Nanobody design against a Bacteroidota IS200-like transposase domain

This site asks a binder to handle two kinds of chemistry side by side: a loop crowded with charged, mostly basic side chains, and a helical surface displaying tyrosines and alanines. Covering nonpolar surface is generally favorable, but stripping water from the neighboring charges has a cost. The target is a transposase IS200-like domain-containing protein from Bacteroidota, and the binder is a 122-residue nanobody. Nothing here is measured; all structures and outcomes are predicted.

Target sequence: MSEKYKVRDQDGNYFITLTVIQWIDLFTRDRYIHIFEDSLNYCIKEKGLVVYAYVIMPSHIHMIVGTKNKPINDIIRDLKKYTSKSFIEAIKEPGESRTEWLLSTLSFFAKKSKRHTHYKVWKDGFHPKIMDRNRKIEATFNYIHYNPVAAGYVRNEHEWIHSSASAYIDGGQCPVEITKWFE

Starting nanobody: EVQLVESGGGLVQPGGSLTLSCAASGSTFDDYTMAWYRQAPGKKRELVAGILVYDIPFYMDSVKGRFTISRDNAKNSVYLQMNSLRAEDTAVYYCAAARDPKRLFRDAPDYWGQGTLVTVSS

Predicted structure:
């Protein structure tokens, strides 16, 4: 049953992970977090992306996603491409103390990867795991929302505002237009 | 009820590798998140790595990039491949199981194994 990253069921729901190259802690600054959240909301509104849960950690992002009508592979590719461009623009703006280090590092890894880009922000792939069984889905939601607690950043899941936890736990809201999973 | 039995511990030099195995018996192995903990002499038992129901692994920072967890639901087994071992990895390693993965992060799994000793020494 195991195959590479290939998504076999375009109507399926998937757990995915997006990791910044070299595990760089890009998402310690609000400007990059907001770029990513805004990009998710754009993909939800305009590309048929469905986000059921997410967490933005300093160097990586976990999500449970699906799609209404476009291949999930194409949506994620476009998301990574757009956010990469936007992150690079934001790194070059005033207020980023790590500008030289970030640009040099991202450029170095772009040169090592045979891609025709000046910078590489994301590790290749998104590691999809099909969400096809209730116990797996339940465990994955718990993992996603507990991630910041396990890392020691907050005491309770809903205190990490860069996730869907508040929307599920106490009837709150989150910056991304999620679709609630109530199965 | 689930019983967990670890194997594969031993003596290894720094930089070396070992594979730990954990065999589970009992019903519904597929429904559990599986994990490895370790306890070094004089220290509290700590979570090392886990693998959610089926196939989603996670790792504590101290072992990321060096350890790989996997499971084989057909054989009711979970494995820990340990590479680039260091003296500080010396510990008794415990297999654990929990239905709710949050119990693993609170060091309160539903079931524990008996442990297998890993010694990293030159």

Numbering runs sequentially along each chain, with no antibody scheme. In the starting model, the binder's CDR2 reaches from target F15 and the K129 to K136 loop across to Y143. CDR3 follows the helical surface from target A139 to A150 and also reaches E157, while CDR1 touches target R135. Each round makes one swap in the incumbent, the best design so far, and is judged against it.

1. With I to L at position 56, the binder is predicted to bind worse. The incumbent's I56, in CDR2, rests against target F15 and K129, whereas the leucine variant cannot be placed reliably. The two side chains are isomers, so the likely issue is shape, with this spot preferring a branch close to the backbone. I56 stays.

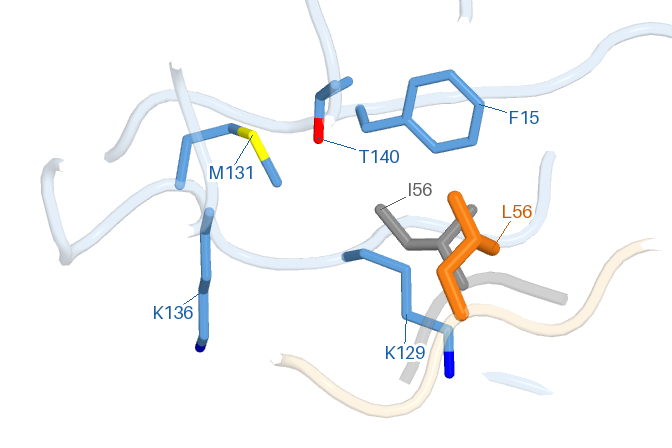
The I to L swap at position 56, with the old side chain gray, the new one orange, and target F15, K129, M131, K136 and T140 blue. These views use one predicted model apiece and draw its polar contacts as dashes; the description keeps to bonds found in a majority of the models.

2. After F to V at position 105, the binder shows a loss in computed affinity. Its F105, in CDR3, lies against target Y146 and A150; with valine, no trustworthy pose emerges. Valine is nonpolar too, but probably too short to cover the surface that the ring spans. F105 stays.

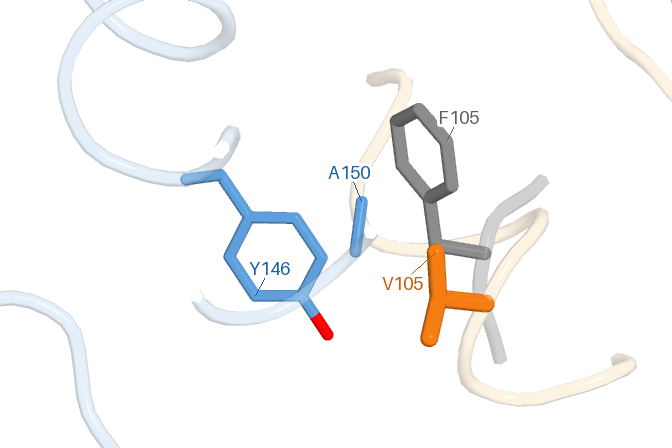
The F to V swap at position 105, with target Y146 and A150.

3. For K to R at position 102, the predicted verdict is a greatly improved binder. Both side chains lie along target N142 and Y146 and form a salt bridge with target E157, so the contacts alone do not explain the gain. Arginine's flat guanidinium may pair better with the carboxylate and sit better against the tyrosine ring. The R102 design becomes the incumbent.

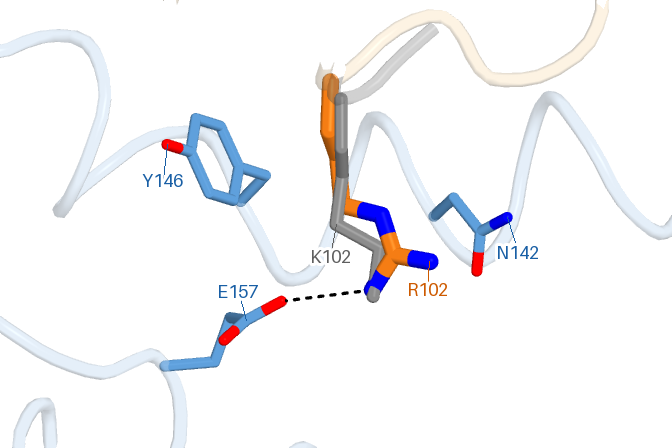
The K to R swap at position 102, with target N142, Y146 and E157.

4. Modelled affinity for P to K at position 101 is severely compromised. The binder's P101 nestles against target A139 and N142, and the lysine variant has no dependable placement. A compact ring that restrains CDR3 gives way to a long, charged chain, which plausibly fits poorly so close to the helix. Proline is retained.

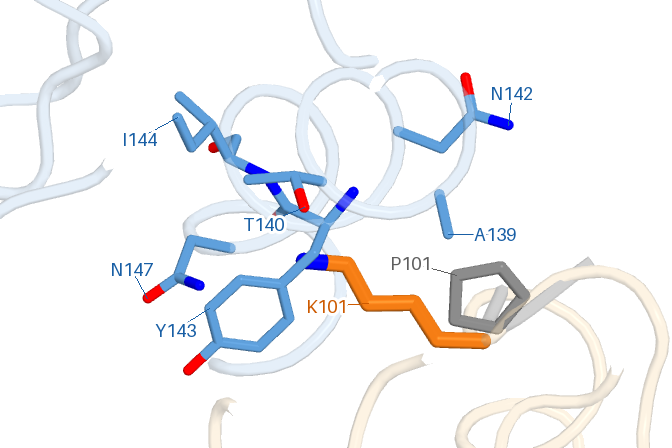
The P to K swap at position 101, laid onto the earlier design's pose, with target residues including A139, N142 and Y143.

5. If we introduce F to R at position 105, we can expect much looser binding. In the current incumbent, the ring touches target Y143 as well as Y146 and A150. The arginine variant's pose is uncertain, but taken with valine it suggests that this patch wants both bulk and nonpolar character. F105 remains.

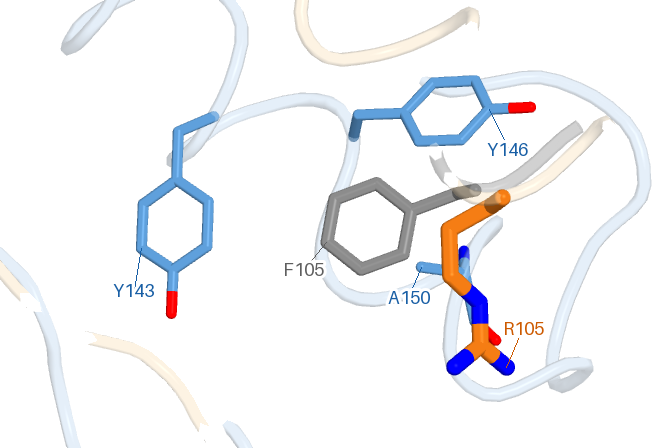
The F to R swap at position 105, laid onto the earlier design's pose, with target Y143, Y146 and A150.

6. With P to L at position 101 in place, the binder is modelled as binding worse. Leucine keeps target N142 and trades A139 for Y143, which the binder's F105 no longer touches. Elsewhere, binder Y54 gains contact with target M131 and hydrogen bonds to D132, evidently without making up the difference. Since lysine also loses, proline's compactness or rigidity probably matters, and P101 stays.

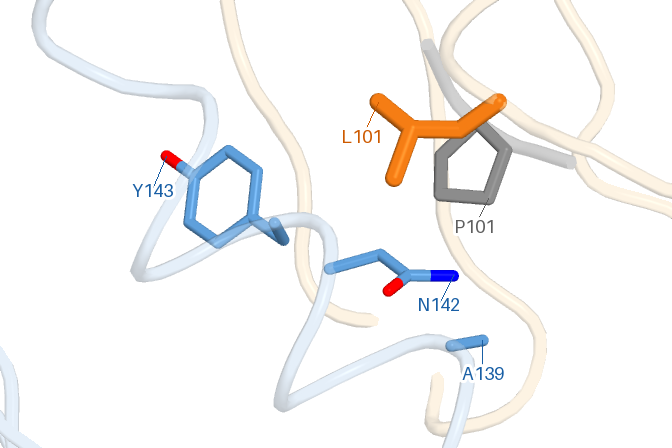
The P to L swap at position 101, with target A139, N142 and Y143.

7. After D to E at position 100, predicted affinity falls steeply. Either residue only grazes target N142, and the charge is unchanged, so the contacts offer no explanation. The shorter aspartate might help hold CDR3 in shape, though that is conjecture. D100 is kept.

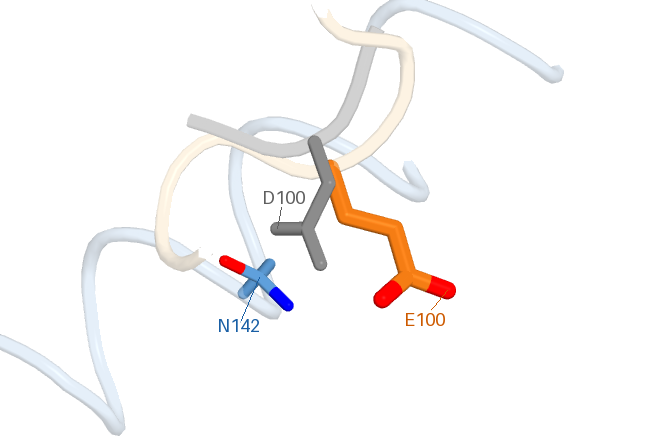
The D to E swap at position 100, with target N142.

8. The computed verdict on R to G at position 102 is an impaired binder. Glycine gives up the salt bridge to target E157 and the packing against N142, and scarcely reaches Y146. Meanwhile, binder D30 pairs with target K136, and binder Y54 picks up target M131 and a hydrogen bond to the D132 backbone. These may cushion the loss, but R102 stays.

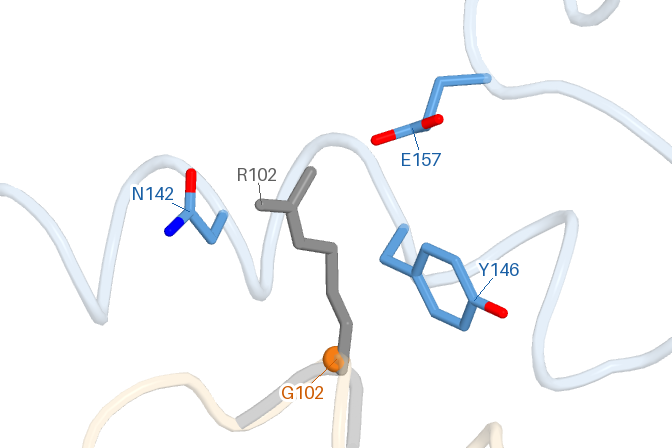
The R to G swap at position 102, with target N142, Y146 and E157.

9. Predicted affinity for Y to I at position 54 is improved. Tyrosine lies against target R133 and K136; isoleucine keeps K136, leaves R133 and reaches F15, K129 and M131. A wholly nonpolar side chain plausibly suits that ring, thioether and pair of lysine stems. Binder D31 also gains a salt bridge to target R133, and binder P101 meets target Y143. I54 is carried forward.

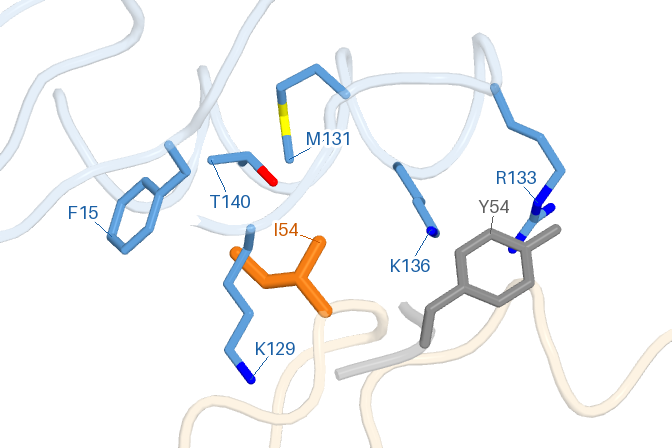
The Y to I swap at position 54, with target F15, K129, M131, R133, K136 and T140.

10. If we swap R to L at position 99, the prediction is tighter binding. The binder's R99 presses against target R135, putting two positive charges together. Leucine merely brushes target A139, so the benefit probably comes from relieving repulsion more than from new packing. L99 joins the incumbent.

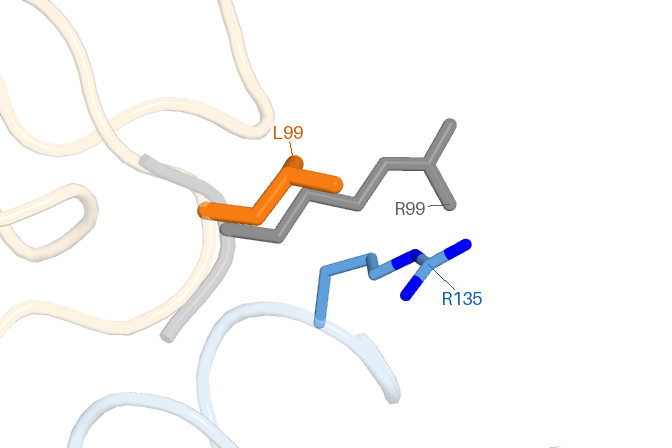
The R to L swap at position 99, with target R135.

11. With L to S at position 52, the binder is expected to bind far worse. Its L52 sits against target Y143, and the serine variant yields no reliable pose. A small hydroxyl side chain presumably cannot replace the nonpolar cover that leucine gives this ring. L52 stays.

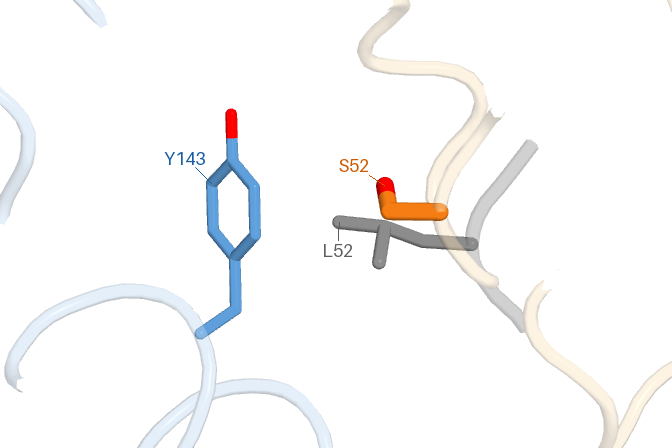
The L to S swap at position 52, with target Y143.

12. After V to F at position 53, the binder shows a large loss in modelled affinity. Valine touches target K136, and phenylalanine adds A139. Binder D31 gains a salt bridge to target R135, but the backbone hydrogen bond between binder D30 and target R133 disappears. These changes hardly explain so large a drop; perhaps the bulky ring forces neighboring loops into a poorer fit. V53 remains.

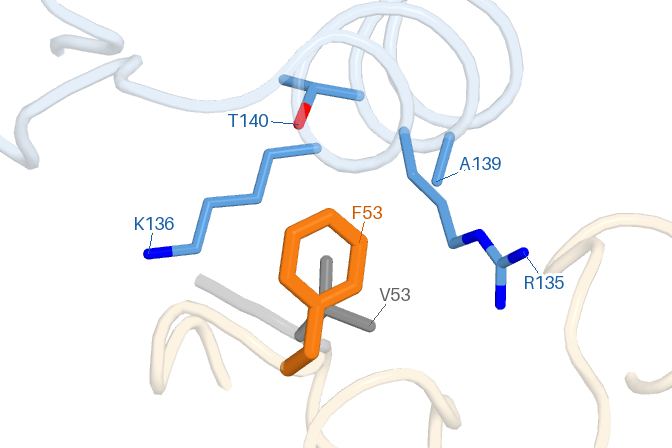
The V to F swap at position 53, with target R135, K136, A139 and T140.

13. For I to T at position 54, the predicted verdict is a weaker binder. Threonine preserves the contacts with target F15, K129 and K136 but loses M131. It branches like isoleucine while being smaller and more polar, which suggests that nonpolar contact with the methionine is useful. The incumbent keeps I54.

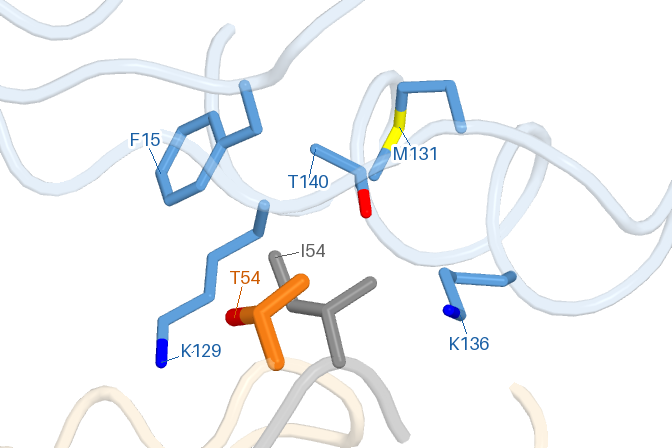
The I to T swap at position 54, with target F15, K129, M131, K136 and T140.

14. Computed affinity for I to F at position 54 is improved. The ring keeps target M131 and exchanges F15, K129 and K136 for R133 and I137. Lacking tyrosine's hydroxyl, it may settle more readily against the methionine and isoleucine. Nearby, binder D31 moves its salt bridge from target R133 to R135 and its packing from R135 to K136. Binder L52 gains target T140, while binder V53 leaves target K136. F54 is carried forward.

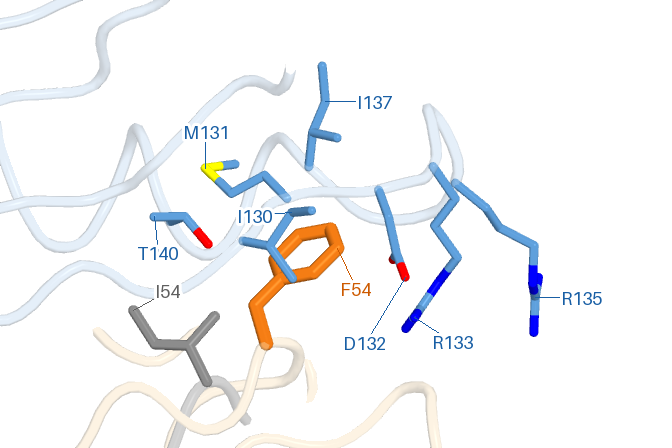
The I to F swap at position 54, with target residues including M131, R133 and I137.

15. If we introduce R to Q at position 102, we see much looser predicted binding. Arginine bridges to target E157 while lying along N142 and Y146; the glutamine variant cannot be positioned with confidence. A neutral amide cannot form that salt bridge, which fits the loss with glycine, although the contacts do not establish why this drop is larger. R102 stays.

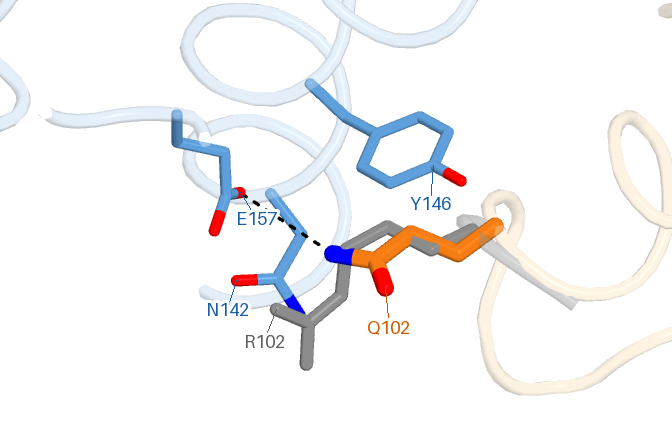
The R to Q swap at position 102, with target N142, Y146 and E157.

16. With F to L at position 54, the binder is predicted to bind far worse. Leucine retains target M131 but loses R133 and I137, and binder P101 parts from target Y143. Touching the methionine with a nonpolar group is apparently insufficient. Shape seems to matter too, since isoleucine and phenylalanine each reach surrounding residues as well. F54 is retained.

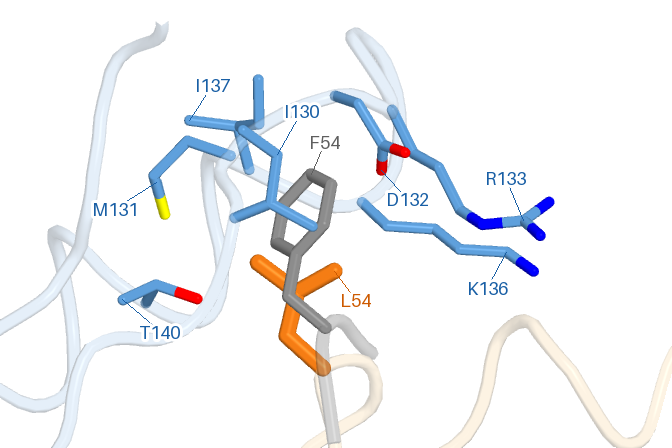
The F to L swap at position 54, with target residues including M131, R133 and I137.

The best design overall is the incumbent from round 14. Relative to the start, it carries Y to F at position 54, R to L at position 99 and K to R at position 102. It is predicted to bind far better than the starting nanobody, and its interface is modelled with confidence.

Final nanobody: EVQLVESGGGLVQPGGSLTLSCAASGSTFDDYTMAWYRQAPGKKRELVAGILVFDIPFYMDSVKGRFTISRDNAKNSVYLQMNSLRAEDTAVYYCAAALDPRRLFRDAPDYWGQGTLVTVSS

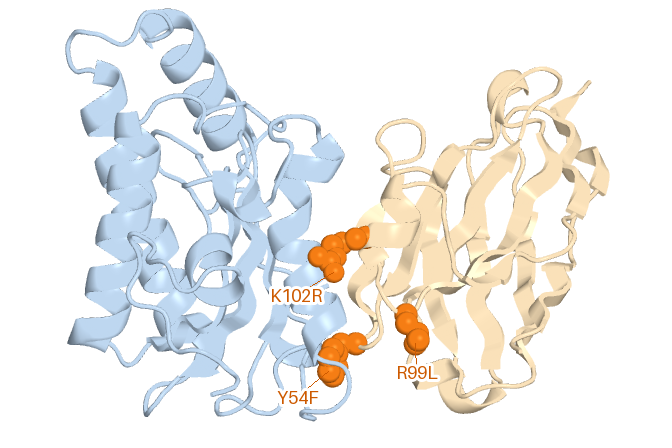
The whole final complex, with the target pale blue, the binder pale orange and the side chains that differ from the start as orange spheres.

Along the target's helical surface, the predictions favor nonpolar cover with one well-placed positive charge. Binder L52, F58, P101 and F105 gather around target Y143, although F58 is untested. The preferences are for a sizeable nonpolar residue at 52, compact proline at 101 and an aromatic ring at 105 that extends to target Y146 and A150. At binder position 102, arginine paired with target E157 does best, well ahead even of lysine.

At the target's basic loop, the predictions favor phenylalanine at binder position 54, against target M131, R133 and I137, and isoleucine at 56, against target F15 and K129. Near target R135, the model has binder D31 supplying a negative charge and prefers neutral leucine to arginine at binder position 99. On the binder, the predictions argue against a bulky ring at 53, small polar residues at 52 or 54, and a neutral residue at 102. They also warn against assuming that a conservative swap is harmless, since I to L at 56 and D to E at 100 both cost predicted affinity.